# A nanobody against a DUF4240 protein

A tryptophan set in a helix among leucines is the most distinctive residue of this site. It belongs to our target, a DUF4240 domain-containing protein from Cellulosimicrobium.

Target sequence: MADRWRTEIDALLADDVSALERQVLADYEITDAELAEARDAYARCMSDRGLEADFGDGDGFSYGATQESQDAFRSASADPEAALDQIPTIADACADGTIWDIGLYYREMRSNPEGRSLLELWRECLESAGVDEIHDLTDQELQELVDDESYVPPPEVGTCVS

Starting nanobody (VHH): QVQLVESGGGSVQAGGSLRLSCVASGDTLLINAMGWFRQAPGKEREGVAALRRLSGTTYYADSVKGRFTVSLDNAKNTVYLQMNSLKPEDTALYYCAAGRGLNVKLSDPSSYDYWGQGTQVTVSA

Modelled complex:
Amino acid sequence: MADRWRTEIDALLADDVSALERQVLADYEITDAELAEARDAYARCMSDRGLEADFGDGDGFSYGATQESQDAFRSASADPEAALDQIPTIADACADGTIWDIGLYYREMRSNPEGRSLLELWRECLESAGVDEIHDLTDQELQELVDDESYVPPPEVGTCVS
Amino acid sequence: QVQLVESGGGSVQAGGSLRLSCVASGDTLLINAMGWFRQAPGKEREGVAALRRLSGTTYYADSVKGRFTVSLDNAKNTVYLQMNSLKPEDTALYYCAAGRGLNVKLSDPSSYDYWGQGTQVTVSA
């Protein structure tokens, strides 16, 4: 596992994190069972607040509220016009300490175990496609190239981004 | 393979606010742009707001400038749309989209490779 992930997790754990986060992240590995535990904790937090979490077949998730729950939020609020603004706030609060960081590092450490930056990945892709002139570009110049809508890359670039 | 999951839609009275979020998962390493599109019944899908992952460059449709803000979470792979001062004309199904590779044109739906299933936003008068 790359030093980047250890450094990021160490920095996270130096802050005030949930007991679940401390337990799961302490060994720099997140098992499928630990992800499931984080998903359960998120779902319980959401359910306690009138929201429903749904974890599909992938790593993503969604949430919602019935019309009845939305009406309840409006009725309980001193400012009904802003009552539904609290739904994303509740979802964020429930995700913090449960699925947000655990889910993030579960995905990132599996898909990018070497901790390569997006710009490093682009350098690798372009060099493998034969775009050798990027070797002399600074990181800023390469970022500008990758983001340039008018740049027409060689067709070989399609193979590494596919 | 990338999966996009939108959340935060709902019903609100005119003048209210909503915040949409979209989590990207799967093979997300070369996603270059993320953004929001919307489609009202009988209308074409239109770009709402989008940003480039590396530079943070943003796009906003004229109809939402000053009211909507697109942002990327510091943890990456999650894009948000803060929608303030909502109007009935904002009623639509809102889709999250992500584009891989070069040449993503932020306002052009044909430039995006991955799409969520959409989340409904309804703004009553």
């Amino acid at each position: 596992m790359a030093d980047r992930w250890r450094t990021e997790i160490d920095a996270l754990l130096a802050d005030d994190v949930s007991a679940l986060e401390r337990q799961v992240l302490a060994d720099y590995e997140i098992t499928d069972a630990e992800l499931a535990e984080a998903r359960d904790a998120y779902a319980r937090c959401m359910s306690d607040r009138g929201l429903e979490a749904d974890f599909g077949d992938g790593d993503g998730f969604s949430y919602g509220a019935t019309q009845e729950s939305q009406d309840a939020f409006r009725s309980a609020s001193a400012d009904p016009e802003a009552a539904l603004d609290q739904i994303p706030t509740i979802a964020d609060a429930c995700a913090d300490g449960t699925i947000w960081d655990i889910g993030l590092y579960y995905r990132e450490m599996r898909s990018n175990p070497e901790g390569r930056s997006l710009l490093e990945l682009w350098r690798e892709c372009l060099e493998s496609a034969g775009v050798d002139e990027i070797h002399d570009l600074t990181d800023q110049e390469l970022q500008e190239l990758v983001d340039d809508e008018s740049y027409v890359p060689p067709p070989e670039v399609g193979t590494c981004v596919s | 393979q990338v999966q996009l999951v939108e959340s935060g839609g709902g019903s609100v009275q005119a003048g209210g606010s909503l915040r949409l979020s979209c989590v990207a998962s799967g093979d997300t390493l070369l996603i270059n742009a993320m953004g929001w599109f919307r489609q009202a019944p009988g209308k074409e899908r239109e770009g709402v707001a989008a940003l480039r992952r590396l530079s943070g460059t943003t796009y906003y449709a004229d109809s939402v400038k000053g009211r909507f803000t697109v942002s990327l979470d510091n943890a990456k792979n999650t894009v948000y749309l803060q929608m303030n001062s909502l109007k009935p004309e904002d009623t639509a199904l809102y889709y999250c989209a992500a584009g891989r590779g070069l040449n993503v044109k932020l306002s052009d739906p044909s430039s995006y490779d991955y799409w969520g299933q959409g989340t409904q936003v309804t703004v009553s008068a």

Every structure and outcome here comes from prediction, with nothing measured. Each variant is compared with the parent, the best design so far, and all changes are in the binder. Numbering is sequential along each chain and follows no antibody scheme.

## R52Y

The starting design has no reliable pose, so we cannot say what R52, in CDR2, touches. With tyrosine here, predicted target engagement is reduced. The pose remains uncertain, leaving no contacts to explain why.

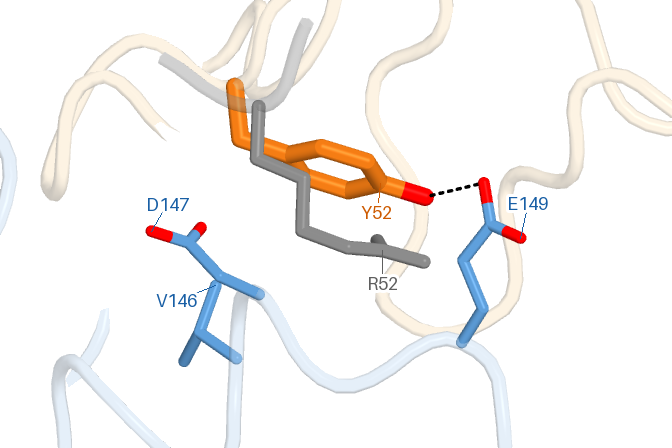
R52Y near target V146, D147 and E149, with the old side chain gray, the new one orange and target residues blue. These views use one predicted model apiece and draw its polar contacts as dashes; the text goes by what most predictions agree on, which may be fewer bonds.

## L29F and L54D

Two leucines with unknown contacts change, to phenylalanine in CDR1 and aspartate in CDR2. Together they lower predicted affinity. No dependable pose emerges, and we cannot separate their effects.

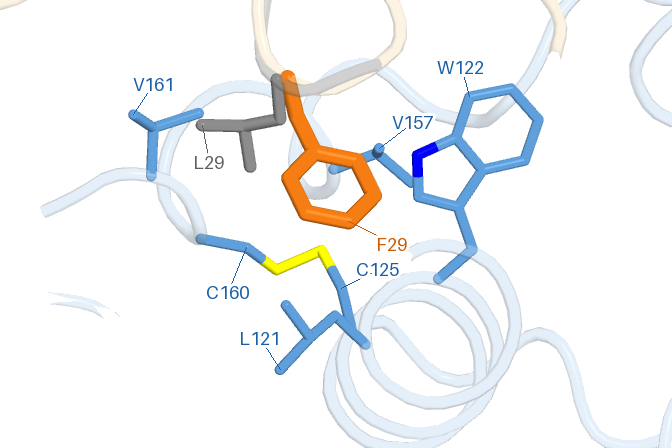
L29F near target L121, W122 and V161, with the old binder laid onto the new pose.

## S55M

A small polar CDR2 residue, its partners unknown, becomes a longer, nonpolar methionine. The variant is predicted to bind worse than the parent. Its placement is too uncertain to suggest a cause.

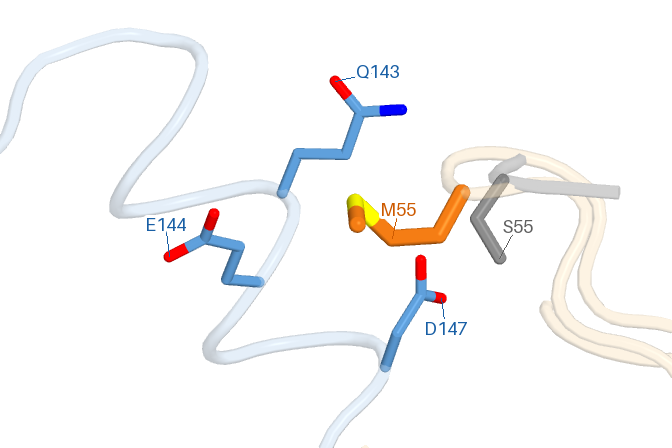
S55M near target Q143, E144 and D147.

## L54E

L54, still without assigned contacts, becomes acidic on its own. With glutamate here, the complex is expected to be less stable. The pose is unresolved, though this position may disfavor negative charge.

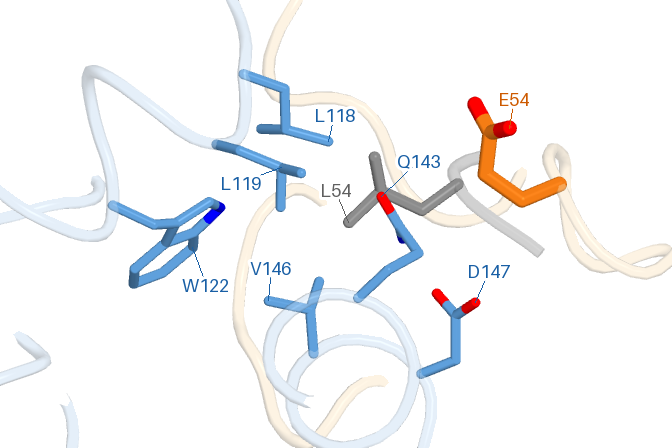
L54E near target L118, L119, Q143 and D147.

## L102I

In CDR3, L102 has no known partners, and isoleucine merely moves its branch closer to the backbone. Predicted affinity increases, and L102I is carried forward. A credible pose appears, with I102 against target W122, L126, V146, Y151 and P153. Since both side chains are hydrophobic, shape probably decides the fit to this nonpolar patch.

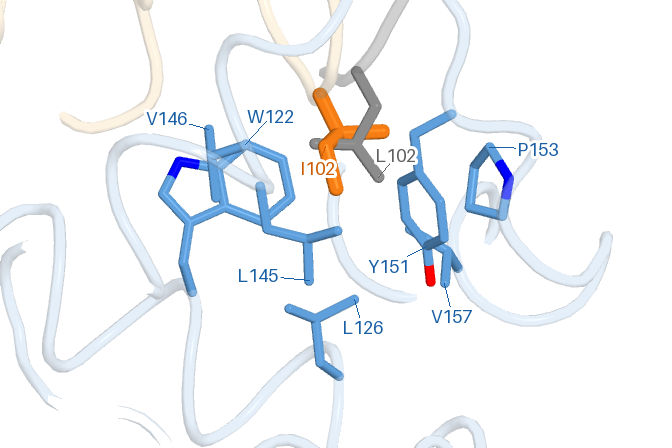
L102I among target W122, L126, V146, Y151 and P153.

## T28S and L54F

In the new parent, T28 of CDR1 grazes target E108, while L54 rests on target L118, L119 and Q143. With serine and phenylalanine, modelled engagement is greatly reduced. The pose becomes uncertain. The ring may be too bulky, but T28S could also contribute.

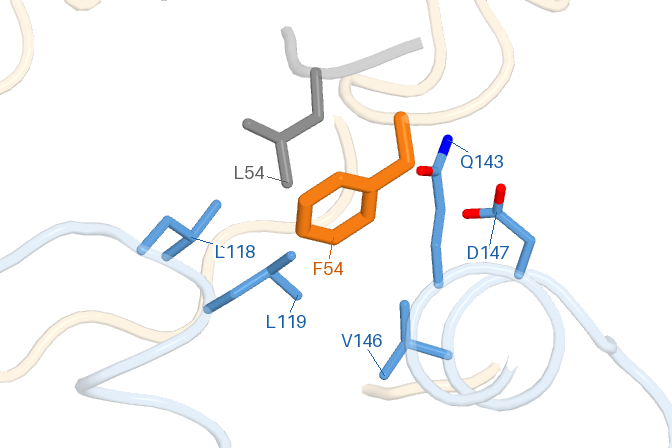
L54F near target L118, L119 and Q143.

## N103K

N103 in CDR3 shares a backbone-to-backbone hydrogen bond with target V146, lies against E149 and hydrogen-bonds to the backbone of Y151. Lysine sharply lowers predicted affinity. No reliable pose remains. Despite the acidic surroundings, a long cation probably cannot replace the short amide's hydrogen bond.

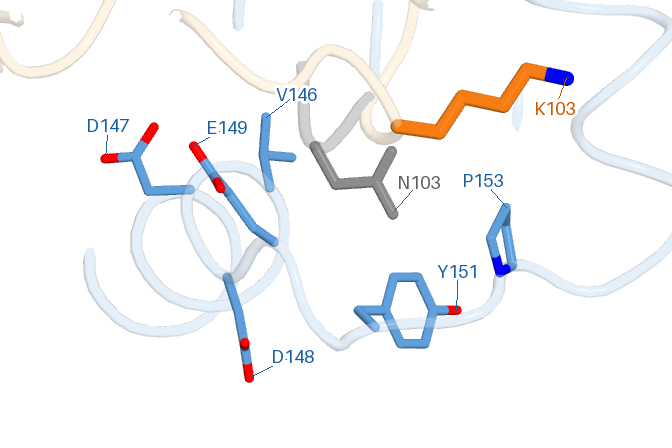
N103K near target V146, E149 and Y151.

## L30D and R52N

L30 in CDR1 contacts target L121, W122 and V161. Binder R52 lies along target D147, hydrogen-bonds to its backbone and forms a salt bridge with E149. The double variant is predicted to bind far worse. It has no settled pose, and either charge on a nonpolar patch or a lost salt bridge could be responsible.

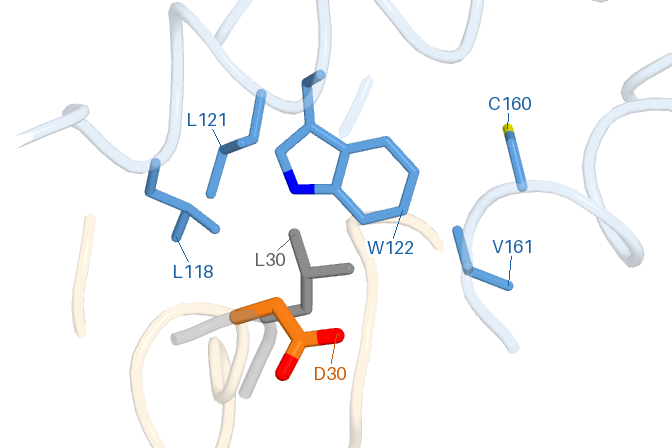
L30D near target L121, W122 and V161, with the variant laid onto the earlier design's pose.

## R53F

R53 in CDR2 only brushes target L118. If the binder acquires phenylalanine here, the complex is expected to be more stable, so R53F joins the parent. F53 also just brushes L118. In the framework, binder S7 gains contact with target S62, while binder S17, S21 and S25 lose hydrogen bonds to target E81, Y63 and D59, respectively. These contacts do not explain the gain.

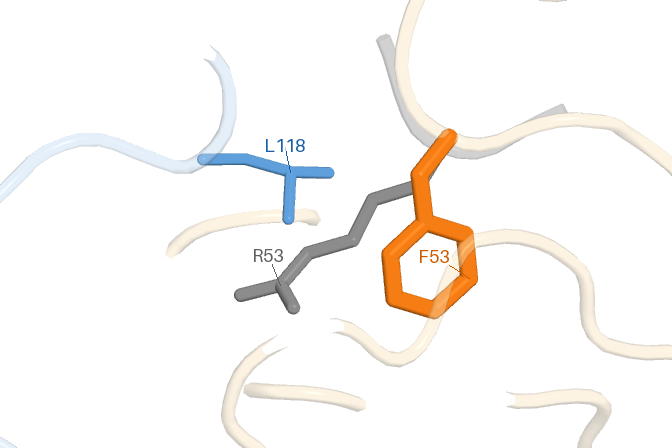
R53F beside target L118.

## R100Q

R100 in CDR3 leans on target V161 and hydrogen-bonds to its backbone. With glutamine, predicted affinity stays about the same, and the parent is kept. Q100 only skims target W122 and V161, suggesting that the hydrogen bond contributes little.

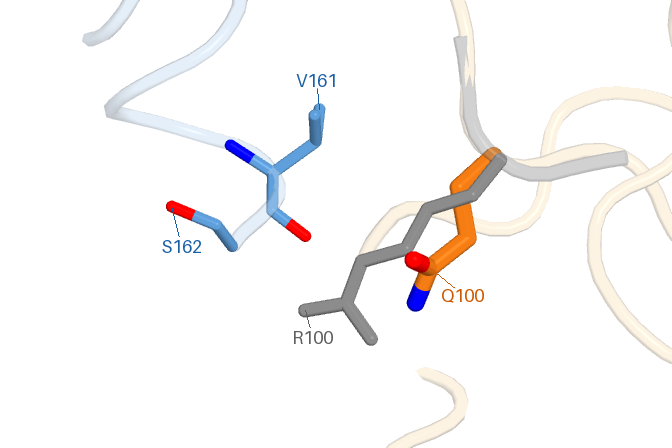
R100Q near target V161 and S162.

## R52T

Threonine replaces the arginine that holds target D147 and E149. Predicted engagement is greatly reduced. T52 still contacts and hydrogen-bonds to D147, and binder N32 and S55 add hydrogen bonds to it. However, target E149 loses both the salt bridge and a backbone hydrogen bond from binder L106, and binder I102 leaves target L126. The new bonds apparently cannot compensate.

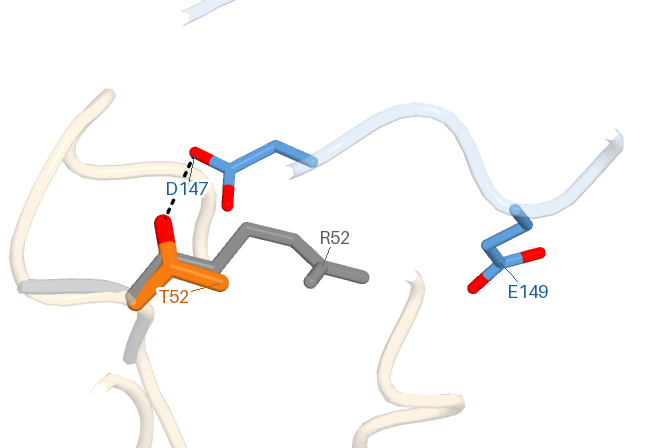
R52T near target D147 and E149.

## R52N

The same arginine, paired with target D147 and E149, now becomes asparagine alone. This lowers predicted affinity steeply. The pose is no longer dependable, consistent with a need for arginine's reach and charge.

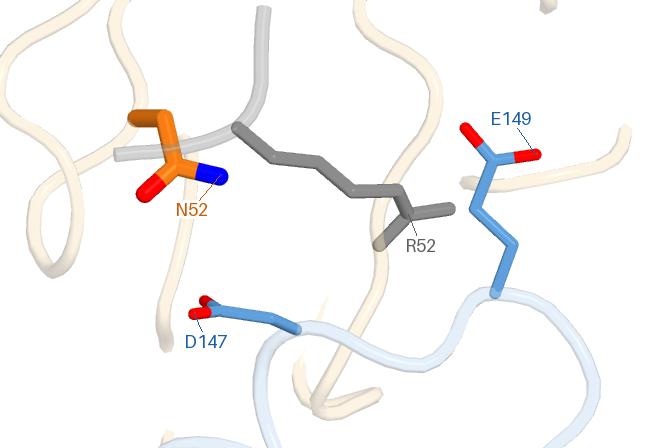
R52N near target D147 and E149.

## L30Q

Glutamine puts a neutral amide where L30 meets target L121, W122 and V161. The variant is predicted to be a far worse binder. It cannot be placed reliably, and we infer that even uncharged polarity suits this nonpolar surface poorly.

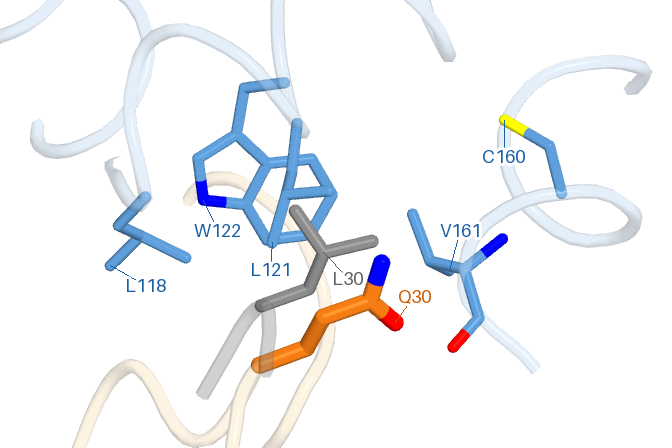
L30Q near target L121, W122 and V161.

## N103L

Leucine is close in size to N103, which engages target V146, E149 and Y151. With this change, the modelled complex is much less stable. Its pose is uncertain. Alongside N103K, this suggests that the amide's hydrogen bonding matters.

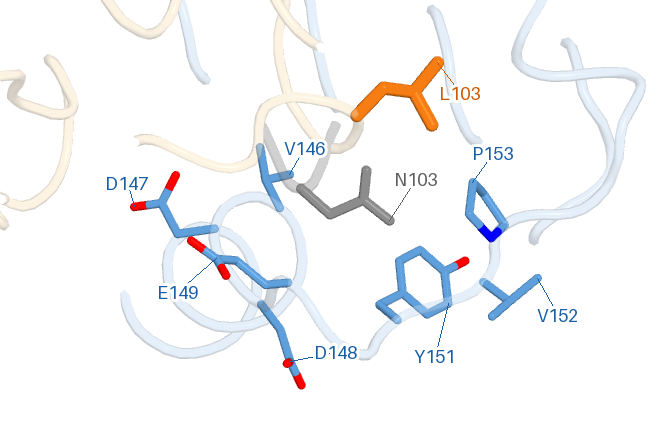
N103L near target V146, E149 and Y151, with the variant laid onto the earlier design's pose.

## L29V and R100V

Binder L29 touches target S111, N112 and L121, while binder R100 holds target V161. When both become valine, predicted affinity increases, and both changes are kept. V29 retains N112 and L121, and V100 grazes target W122 and V161.

Binder G26 gains a backbone hydrogen bond to target S111, and binder N32 and N77 settle against target L118 and L104, respectively. Binder L30 loses its packing with target L121 and W122, as does binder L54 with target V146. Smaller side chains may let the loops reseat, but neither change can be credited alone.

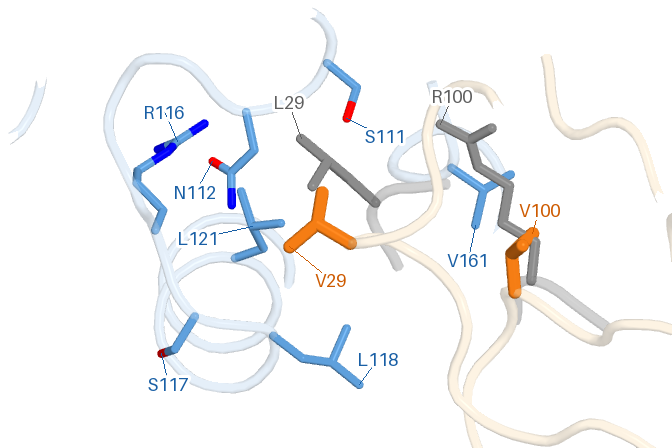
L29V and R100V near target S111, N112, L121 and V161.

## R52M and N103R

These changes replace R52, bound to target D147 and E149, and N103, bound to target V146, E149 and Y151. Computed engagement falls far below the parent's. No trustworthy pose remains, plausibly because both the salt bridge and the amide are gone.

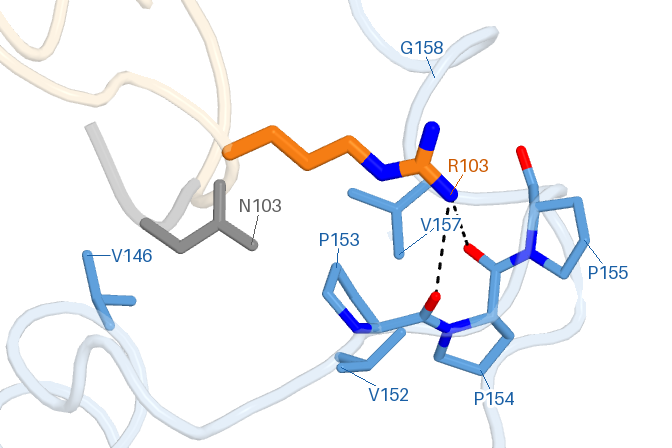
N103R near target V146, V152, P153 and V157.

## I31D

I31 in CDR1 makes only marginal contact with target L118. Aspartate here greatly lowers predicted affinity. The pose becomes unreliable, which so slight a contact does not explain. Perhaps isoleucine supports the loop's shape.

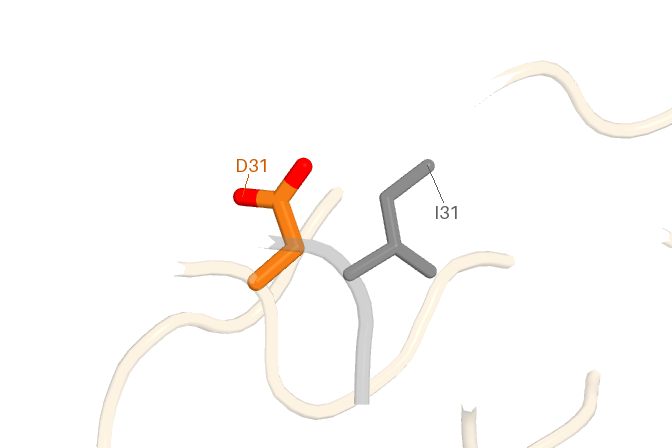
I31D, with no target residue close enough to be drawn.

## G101R

G101 in CDR3 lightly touches target W122, and arginine adds a long, charged side chain. The variant is predicted to bind better than the parent, and the change is kept. R101 also touches W122 only lightly, while binder S11 loses a hydrogen bond to target Q67. The contacts offer no explanation, though general attraction to this acidic target is possible.

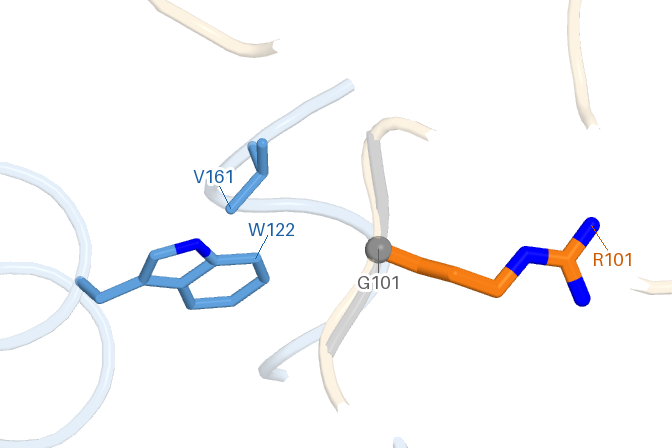
G101R near target W122 and V161.

## What this target wants from a binder

The best design carries L29V, R53F, R100V, G101R and L102I. It has a confidently modelled interface and is predicted to bind far better than the start.

Final sequence: QVQLVESGGGSVQAGGSLRLSCVASGDTVLINAMGWFRQAPGKEREGVAALRFLSGTTYYADSVKGRFTVSLDNAKNTVYLQMNSLKPEDTALYYCAAGVRINVKLSDPSSYDYWGQGTQVTVSA

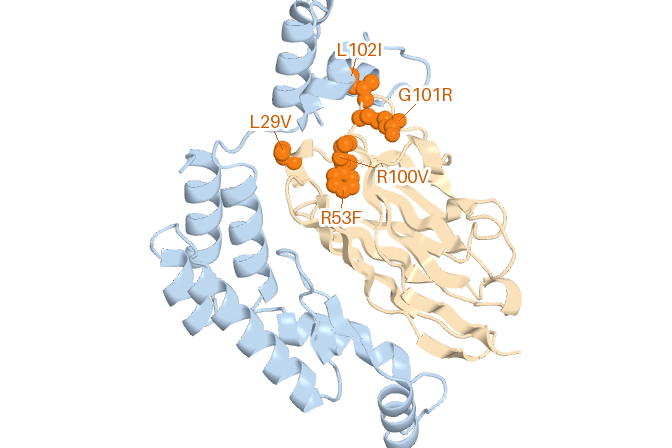
The whole final complex, with the target pale blue, the binder pale orange and side chains that differ from the start as orange spheres.

The predictions favor a hydrophobic anchor beside specific polar contacts. The binder's isoleucine at 102 fits against target W122, L126, V146 and Y151. Asparagine at 103 hydrogen-bonds to the target backbone, and arginine at 52 reaches target D147 and E149. Leucine at 54 covers target L118 and L119.

The framework adds a second surface, including binder V23 on target F61, binder T78 on target W100, and a salt bridge from binder R19 to target D92. No variant tests these positions.

At the edges, the predictions favor phenylalanine at binder position 53, arginine at 101, and valines at 29 and 100 taken together. They argue against replacing R52 or N103, making position 30 polar, or putting an acidic side chain at 31 or 54.